# Shaping a minibinder for Enterobactin synthase component B

A tyrosine sits on a helix of the target, Enterobactin synthase component B, offering both a broad aromatic ring and a polar hydroxyl. What should a binder set against it and its neighbours?

Target sequence: MSKQKKALLIIDMINDFDFEMGHVLAEKTEQMTNKILALKQHAFKENWPIIYINDHYGLWKADIQAVMETCKNERSAPILEKMTPSKDNYFLIKPKHSAFYGTALETLLNELGVEDIILTGIAGNICVLFTANDAYMREYNLIVPKDCIASNDDRDNDYALTMMENVLLAKITTAKEITNENQT

Starting minibinder, 69 residues: SAEEEYQKLLKEFLKLMRQIVRLLLGDDDDDDDDDDDDDDVDYGGLSPAERAEKLKELMPKWNSLMAQF

A model of the two together, with the target as the first chain:
Amino acid sequence: MSKQKKALLIIDMINDFDFEMGHVLAEKTEQMTNKILALKQHAFKENWPIIYINDHYGLWKADIQAVMETCKNERSAPILEKMTPSKDNYFLIKPKHSAFYGTALETLLNELGVEDIILTGIAGNICVLFTANDAYMREYNLIVPKDCIASNDDRDNDYALTMMENVLLAKITTAKEITNENQT
Amino acid sequence: SAEEEYQKLLKEFLKLMRQIVRLLLGDDDDDDDDDDDDDDVDYGGLSPAERAEKLKELMPKWNSLMAQF
């Protein structure tokens, strides 16, 4: 654990997609689940903490199984199948868009000695971007695999990535590039 | 309503993000996904100095808006 300076954050992937344009986001999200799964496998190999930060869906007891059951439907099922947290993963409930706001995330990251954050999840232009902004303000190094974030609109997703790179100083990369860096 | 006010705030945020990105890239992309008149500026027609000046104007708005979320 003394070499662990990176954490993999997975934002709002346990999701019911029950909103206007939810079917669009669900389709885009499903297309990237194998890439996030590859990152989880790599993070496990490298002993990087894996931290889910997820909307509460009214279930403030932080019961992973209850949240997953509440979110399960035809849109979400293929995603949930691959995105189930393991016992070794951390799981946080967030009250707002940013994974830092009103959560134990910063305290947890400090306890784990994390300096680098790999951000993944949905929506890229909302919860992911707001989390990126909070991480930047807290001086974490941001790594964003562009093929592991999704938004309702691809152009808005690209705008969010441009903001992360040019304003929030994130390193924009891909899941494959991260998994090919076996020495880090 | 609170939901309507939230959706207005989100729409304002997305519009601001698009403006900043267009200025950063220097794009004069003609994608008009929004009929609000705040986006009718031809960003490709601005000089580099004009883009830089506009960015200075928008970044405080960005910081203020992000603090509300």

That tyrosine is the target's Tyr159. Every structure here is generated by a model, and every effect on binding is predicted from those structures rather than measured. Each design is built on the best one so far, the incumbent, and compared with it.

## Met17Glu+Ile20Val

The starting binder has no reliable placement on the target, so its contacts are unknown. What happens if its first helix trades methionine for a charged glutamate and shortens isoleucine to valine?

Result: The design ranks worse and is dropped. Losing nonpolar surface may be the cost, but the variant has no dependable pose to confirm this.

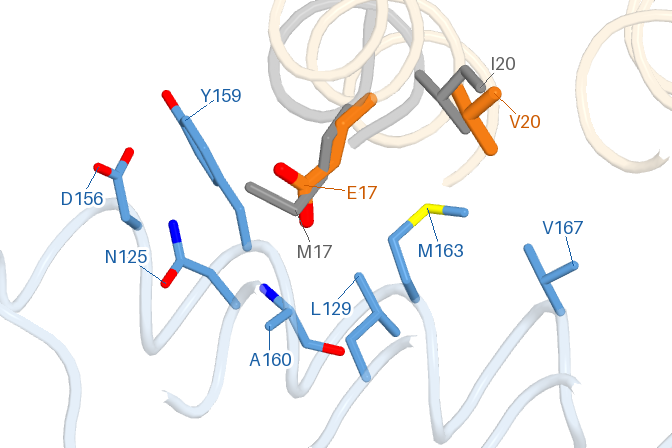
Met17Glu+Ile20Val, with old side chains in gray, new ones in orange, and target residues including Leu129, Tyr159 and Met163 in blue. Throughout, dashed lines are the polar contacts of just the one model drawn; the text follows the consensus of the predictions, so the two can differ.

## Ile20Ser+Val21Trp

Does the first helix do better with a small, polar serine at position 20 and a bulky tryptophan beside it?

Result: Predicted affinity is lower, and the incumbent stays. With placement still uncertain, added polarity and added bulk are both possible causes.

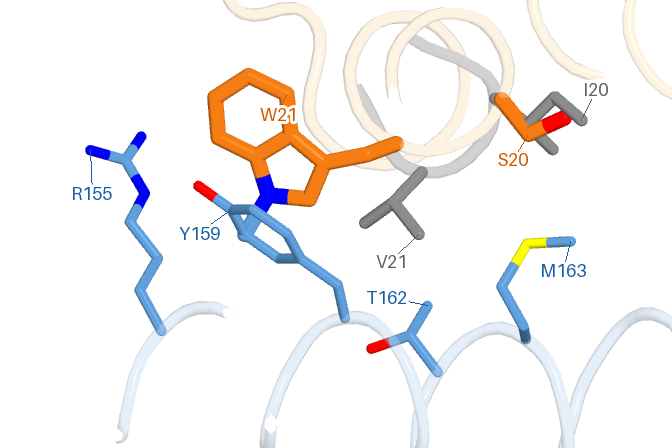
Ile20Ser+Val21Trp with target Arg155, Tyr159, Thr162 and Met163.

## Leu10Phe+Arg18Leu+Met66Lys

Suppose the first helix gains an aromatic ring and loses a positive charge, while the second exchanges methionine for lysine. How does the binder fare?

Result: The combination is predicted to be damaging and is discarded. No trustworthy interface shows which replacement is responsible.

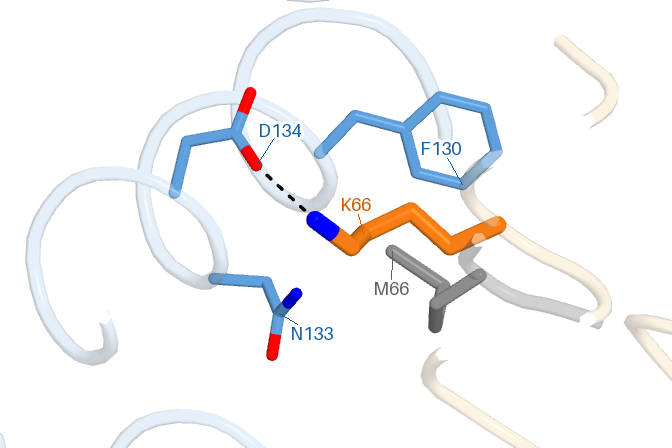
Met66Lys with target Phe130, Asn133 and Asp134.

## Tyr6Leu+Ile20Phe

What if the first helix gives up a ring and its hydroxyl at position 6 and acquires a ring at position 20?

Result: This design is predicted to bind more weakly and is set aside. Its pose is unresolved, so contacts offer no explanation.

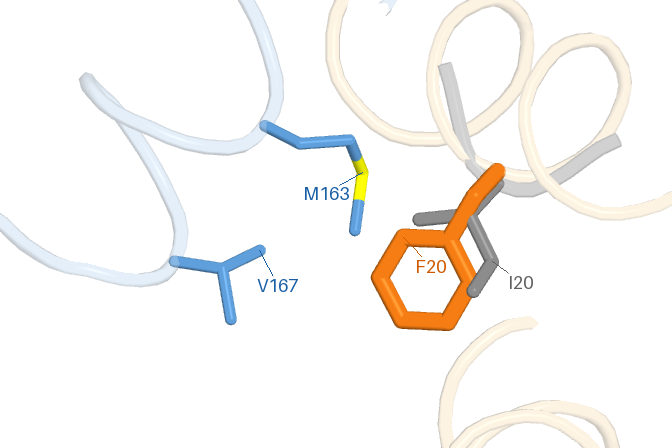
Ile20Phe beside target Met163 and Val167.

## Gly45Leu

Glycine gives a backbone unusual freedom. Does it matter if this one, in the binder's loop, becomes leucine?

Result: The replacement is predicted to be tolerated, ranking about the same, and is not adopted. The binder still lacks a settled position.

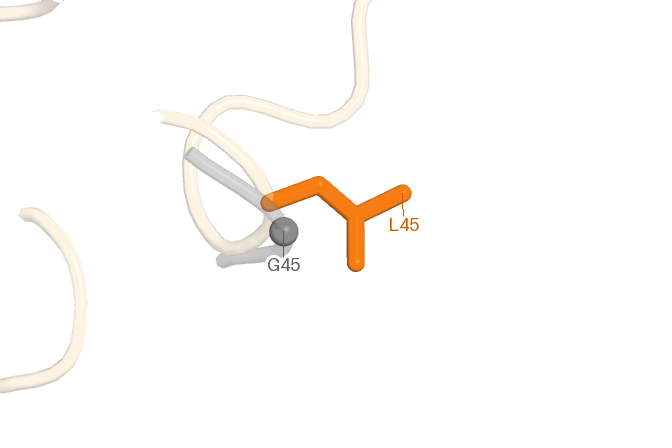
Gly45Leu, with no target residue near enough to draw.

## Phe13Trp+Met17Ala+Asp31Trp

Here the first helix gets a larger ring and a trimmed methionine, and a loop aspartate becomes tryptophan. What does this redistribution of bulk do?

Result: It brings a predicted loss, and the incumbent remains. Both designs so far that remove the binder's Met17 rank worse, though neither isolates it or yields a reliable pose.

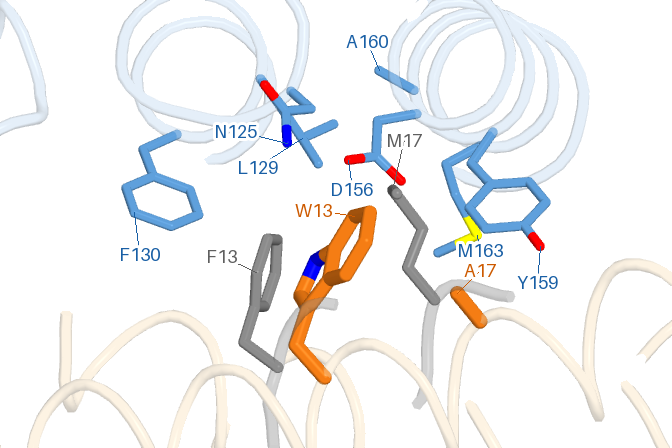
Phe13Trp+Met17Ala with target residues including Leu129, Phe130, Tyr159 and Met163.

## Leu24Ile+Lys56Arg

Leucine becomes its isomer in the first helix, and one positive side chain replaces another in the second. Do such conservative changes register?

Result: The ranking is essentially unchanged, and neither is kept. Placement stays uncertain, but the outcome is consistent with the preserved chemistry.

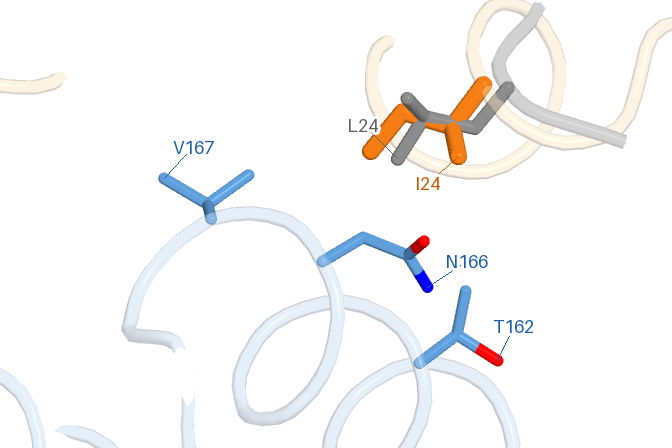
Leu24Ile with target Thr162, Asn166 and Val167.

## Trp62Asn

The binder's second helix carries a tryptophan whose partners are as yet unknown. What comes of exchanging it for a small, polar asparagine?

Result: The design ranks worse, so tryptophan stays. There is no credible pose to consult, but this lone replacement suggests that the large ring supports the interface, the binder's own fold, or both.

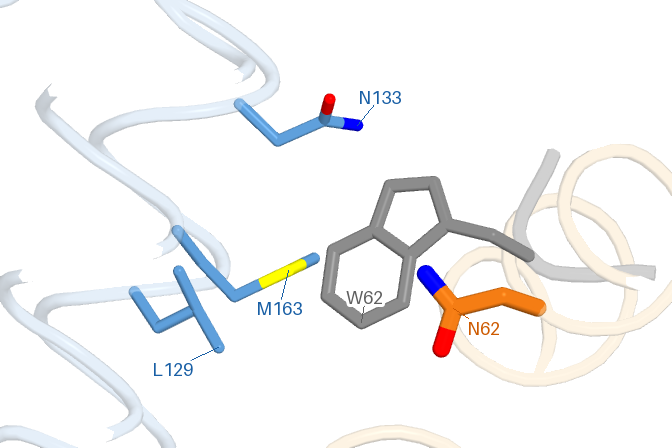
Trp62Asn with target Leu129, Asn133 and Met163.

## Phe13Leu+Val21Ala+Leu24Glu

What follows when two nonpolar side chains on the first helix shrink and a third becomes acidic?

Result: The design ranks better and becomes the incumbent, now with a well-defined pose. The binder's Leu13 rests against target Phe130, Ala21 against Tyr159 and Thr162, and Glu24 against Asn166 and Val167. Smaller side chains may let the helix settle closer, although no single replacement can take the credit.

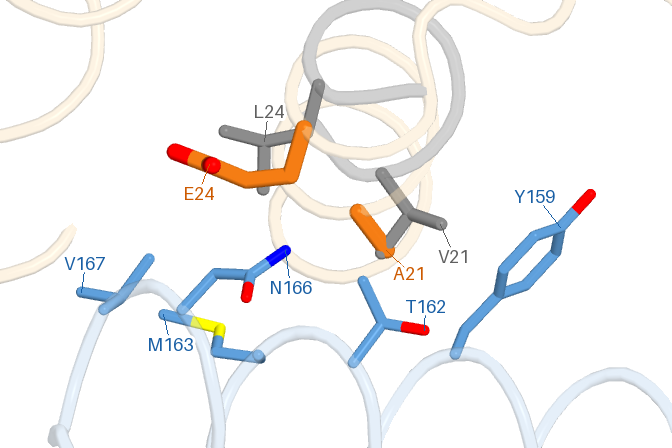
Val21Ala+Leu24Glu with target Tyr159, Thr162, Met163, Asn166 and Val167.

## Ala21Val+Glu24Gln+Asp27Glu

The binder's Ala21 meets target Tyr159 and Thr162, its Glu24 meets Asn166 and Val167, and its loop residue Asp27 only grazes Arg155. What if valine returns, the glutamate loses its charge, and the aspartate lengthens?

Result: Predicted affinity is lower, and none of the three is kept. Val21 adds a contact with target Met163, Gln24 hydrogen-bonds to Asn166 but leaves Val167, and Glu27 just brushes Tyr159. Elsewhere, the binder's Arg22 and Leu25 lose touch with target Tyr159, and its Met17 with Asn125. Perhaps the larger valine props the helix away from the surface, though the other replacements may contribute.

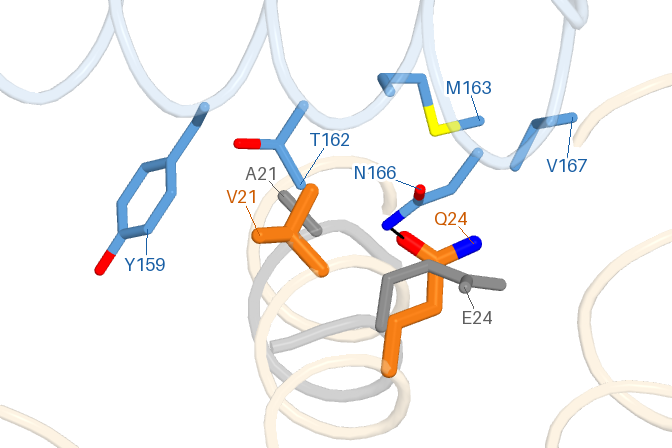
Ala21Val+Glu24Gln with target Tyr159, Thr162, Met163, Asn166 and Val167.

## Asp34Gly

Asp34 lies in the binder's acidic loop and has no lasting contact with the target. What does removing its side chain do?

Result: The design ranks level with the incumbent, which stays. Glycine finds no regular partner either, so this position probably contributes little to the interface.

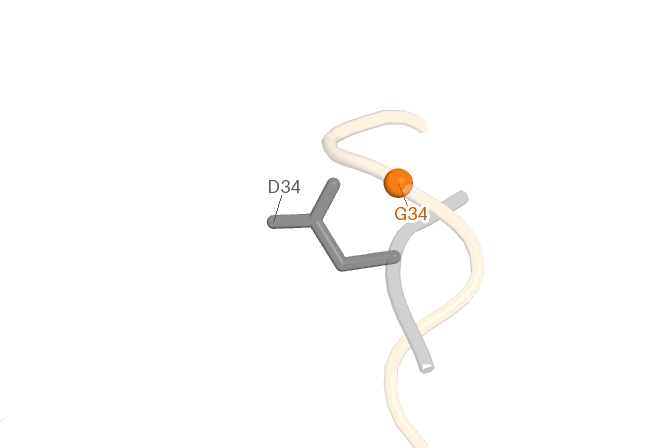
Asp34Gly, with no target residue close enough to show.

## Leu10Phe+Leu25Phe

Toward opposite ends of the binder's first helix, Leu10 leans on target Phe130, and Leu25 on Tyr159 and Thr162. How do two phenylalanines fare beside those aromatic partners?

Result: The predicted loss is large, and both leucines stay. The binder no longer has a dependable pose. The rigid rings may be too big for the available space, but either or both could be at fault.

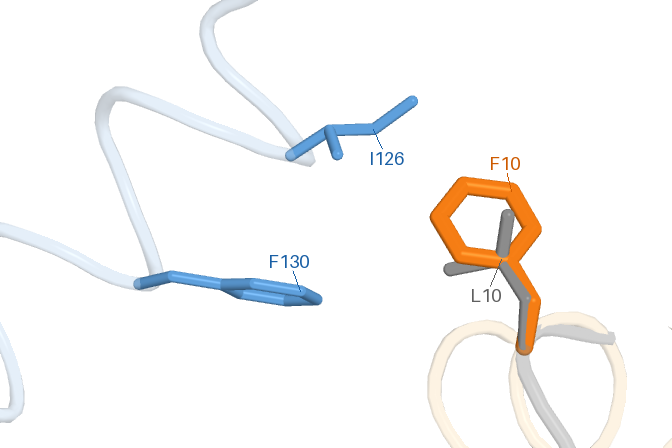
Leu10Phe, laid onto the earlier design's pose, with target Ile126 and Phe130.

## Asp27Glu+Asn63Trp

The binder's Asp27 scarcely reaches target Arg155, and Asn63, on its second helix, has no consistent target partner. What happens when both side chains grow?

Result: The pair is predicted to be advantageous and is carried forward. Glu27 lies against target Tyr159 and hydrogen-bonds to it, while Trp63 covers target Tyr136, Met137, Val167 and Leu168. A broad ring suits that largely nonpolar patch and plausibly helps, but the two contributions are not separated.

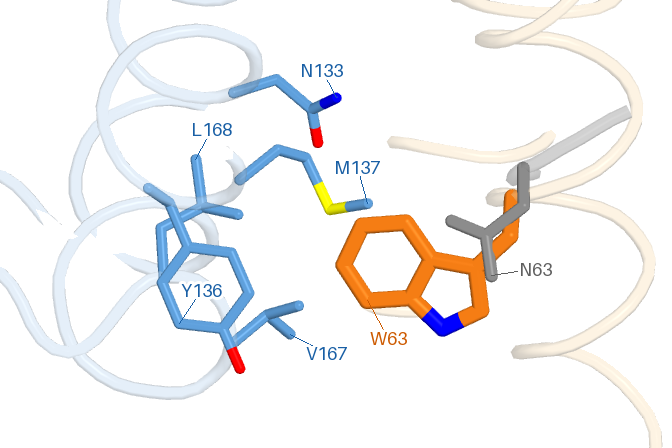
Asn63Trp with target Asn133, Tyr136, Met137, Val167 and Leu168.

## Met17Val+Arg22Val+Glu24Gln

The binder's Met17 nestles among target Asn125, Leu129, Asp156, Tyr159, Ala160 and Met163. Further along the first helix, Arg22 hydrogen-bonds to target Tyr159, and Glu24 to Asn166. What do two valines and a glutamine make of these positions?

Result: The design is predicted to bind far more weakly and is discarded. Val17 keeps only target Leu129, Tyr159 and Met163. Val22 still touches Tyr159, and Gln24 touches Thr162 and Asn166, but both hydrogen bonds vanish. The binder's Glu27 also loses its packing against target Tyr159, and Trp63 against Leu168. Valine's short reach and modest liking for helices are likely factors, though the blame cannot be divided.

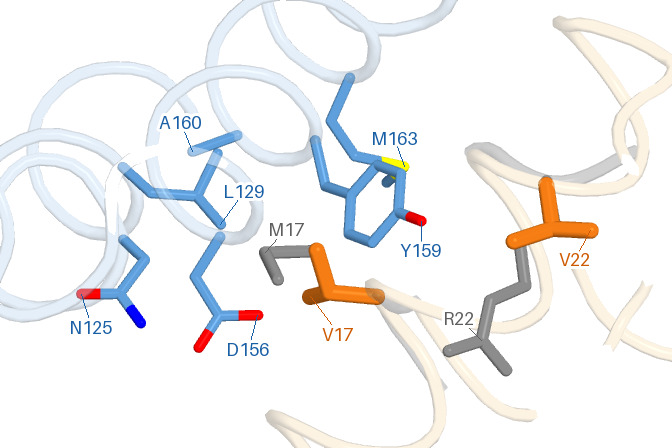
Met17Val+Arg22Val with target Asn125, Leu129, Asp156, Tyr159, Ala160 and Met163.

## Glu24Ile

The binder's Glu24 sits against target Asn166 and hydrogen-bonds to it. What is the effect of a branched, nonpolar side chain here?

Result: Predicted affinity is higher, making this the incumbent. Ile24 gives up the hydrogen bond but rests on target Thr162 as well as Asn166. Closer packing, without the cost of drawing a charge out of water, may outweigh the lost bond. This suggests that the earlier gain came from the replacements accompanying Leu24Glu. Isoleucine made no evident difference when it replaced leucine alongside Lys56Arg, perhaps because leucine is already nonpolar.

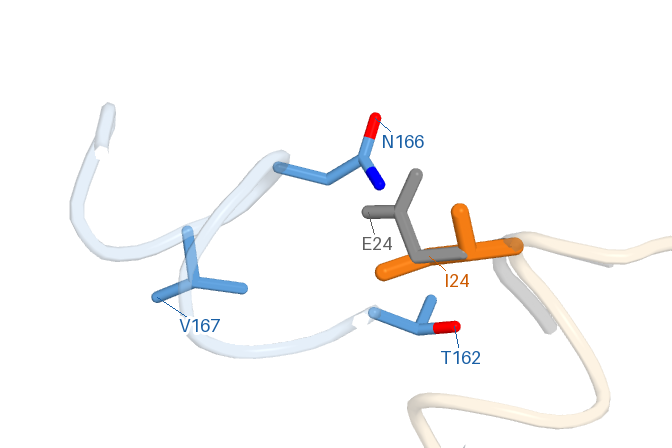
Glu24Ile with target Thr162, Asn166 and Val167.

## Leu13Tyr

Leu13, on the binder's first helix, touches target Phe130. What changes if it acquires a ring and a hydroxyl?

Result: Predicted affinity is about the same, and leucine is retained. Tyr13 keeps the Phe130 contact and hydrogen-bonds to the backbone of target Asn125. The binder's Trp63 gains a hydrogen bond to target Asn133 and contact with Met137, and its Phe69 reaches target His97. However, its Leu10 leaves target Phe130, and its Met17 leaves Tyr159 and Met163. The gains and losses appear to cancel.

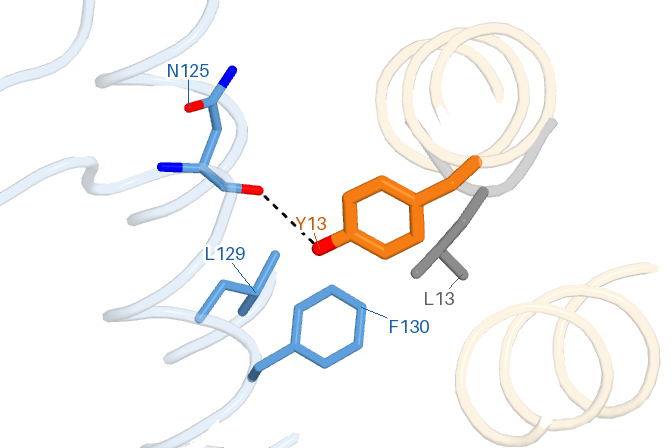
Leu13Tyr with target Asn125, Leu129 and Phe130.

## Phe13Leu+Val21Ala+Leu24Ile+Asp27Glu+Asn63Trp

The best design overall is the one produced by Glu24Ile. It differs from the start by these five replacements, ranks far better, and has a confidently predicted interface.

Final sequence: SAEEEYQKLLKELLKLMRQIARLILGEDDDDDDDDDDDDDVDYGGLSPAERAEKLKELMPKWWSLMAQF

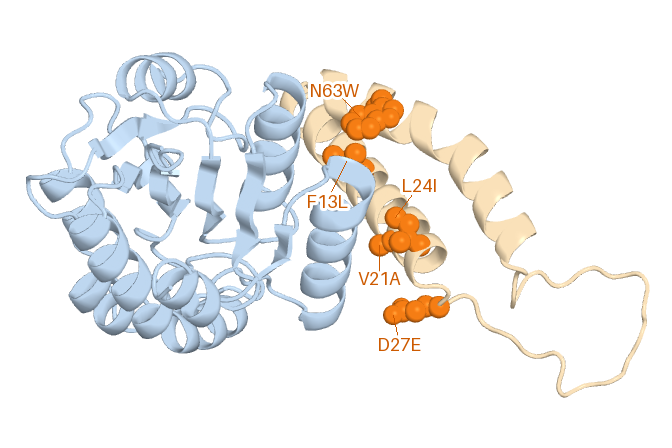
The whole final complex, with the target in pale blue, the binder in pale orange, and side chains that differ from the start as orange spheres.

## What does this target want from a binder?

The predictions favor a mostly nonpolar face spread over two helices. On the binder's first helix, a long, flexible Met17 reaches among target Leu129, Tyr159 and Met163, with Ile20 also on Met163. Leucines at 10 and 13 meet target Phe130, while a small Ala21, a nonpolar Ile24 and Leu25 line the stretch formed by target Tyr159, Thr162 and Asn166.

On the second helix, they favor large rings: Trp62 against target Leu129 and Met163, and Trp63 against Tyr136, Val167 and Leu168. The binder's Met59, Met66 and Phe69 extend this surface. Polar links complete the modelled interface, joining binder Tyr6 to target His97, Arg18 to Asp156 through a salt bridge, and Glu27 to Tyr159.

The predictions disfavor replacing Trp62 with a small polar residue. Judging from combined replacements, they also disfavor shortening or charging position 17, replacing Ile20, enlarging position 21, and placing phenylalanines at 10 and 25. The loop replacements at 34 and 45 make little difference. An extra hydrogen bond is no guarantee of higher predicted affinity, and what seems to count is whether a side chain fits while leaving its neighbours' contacts intact.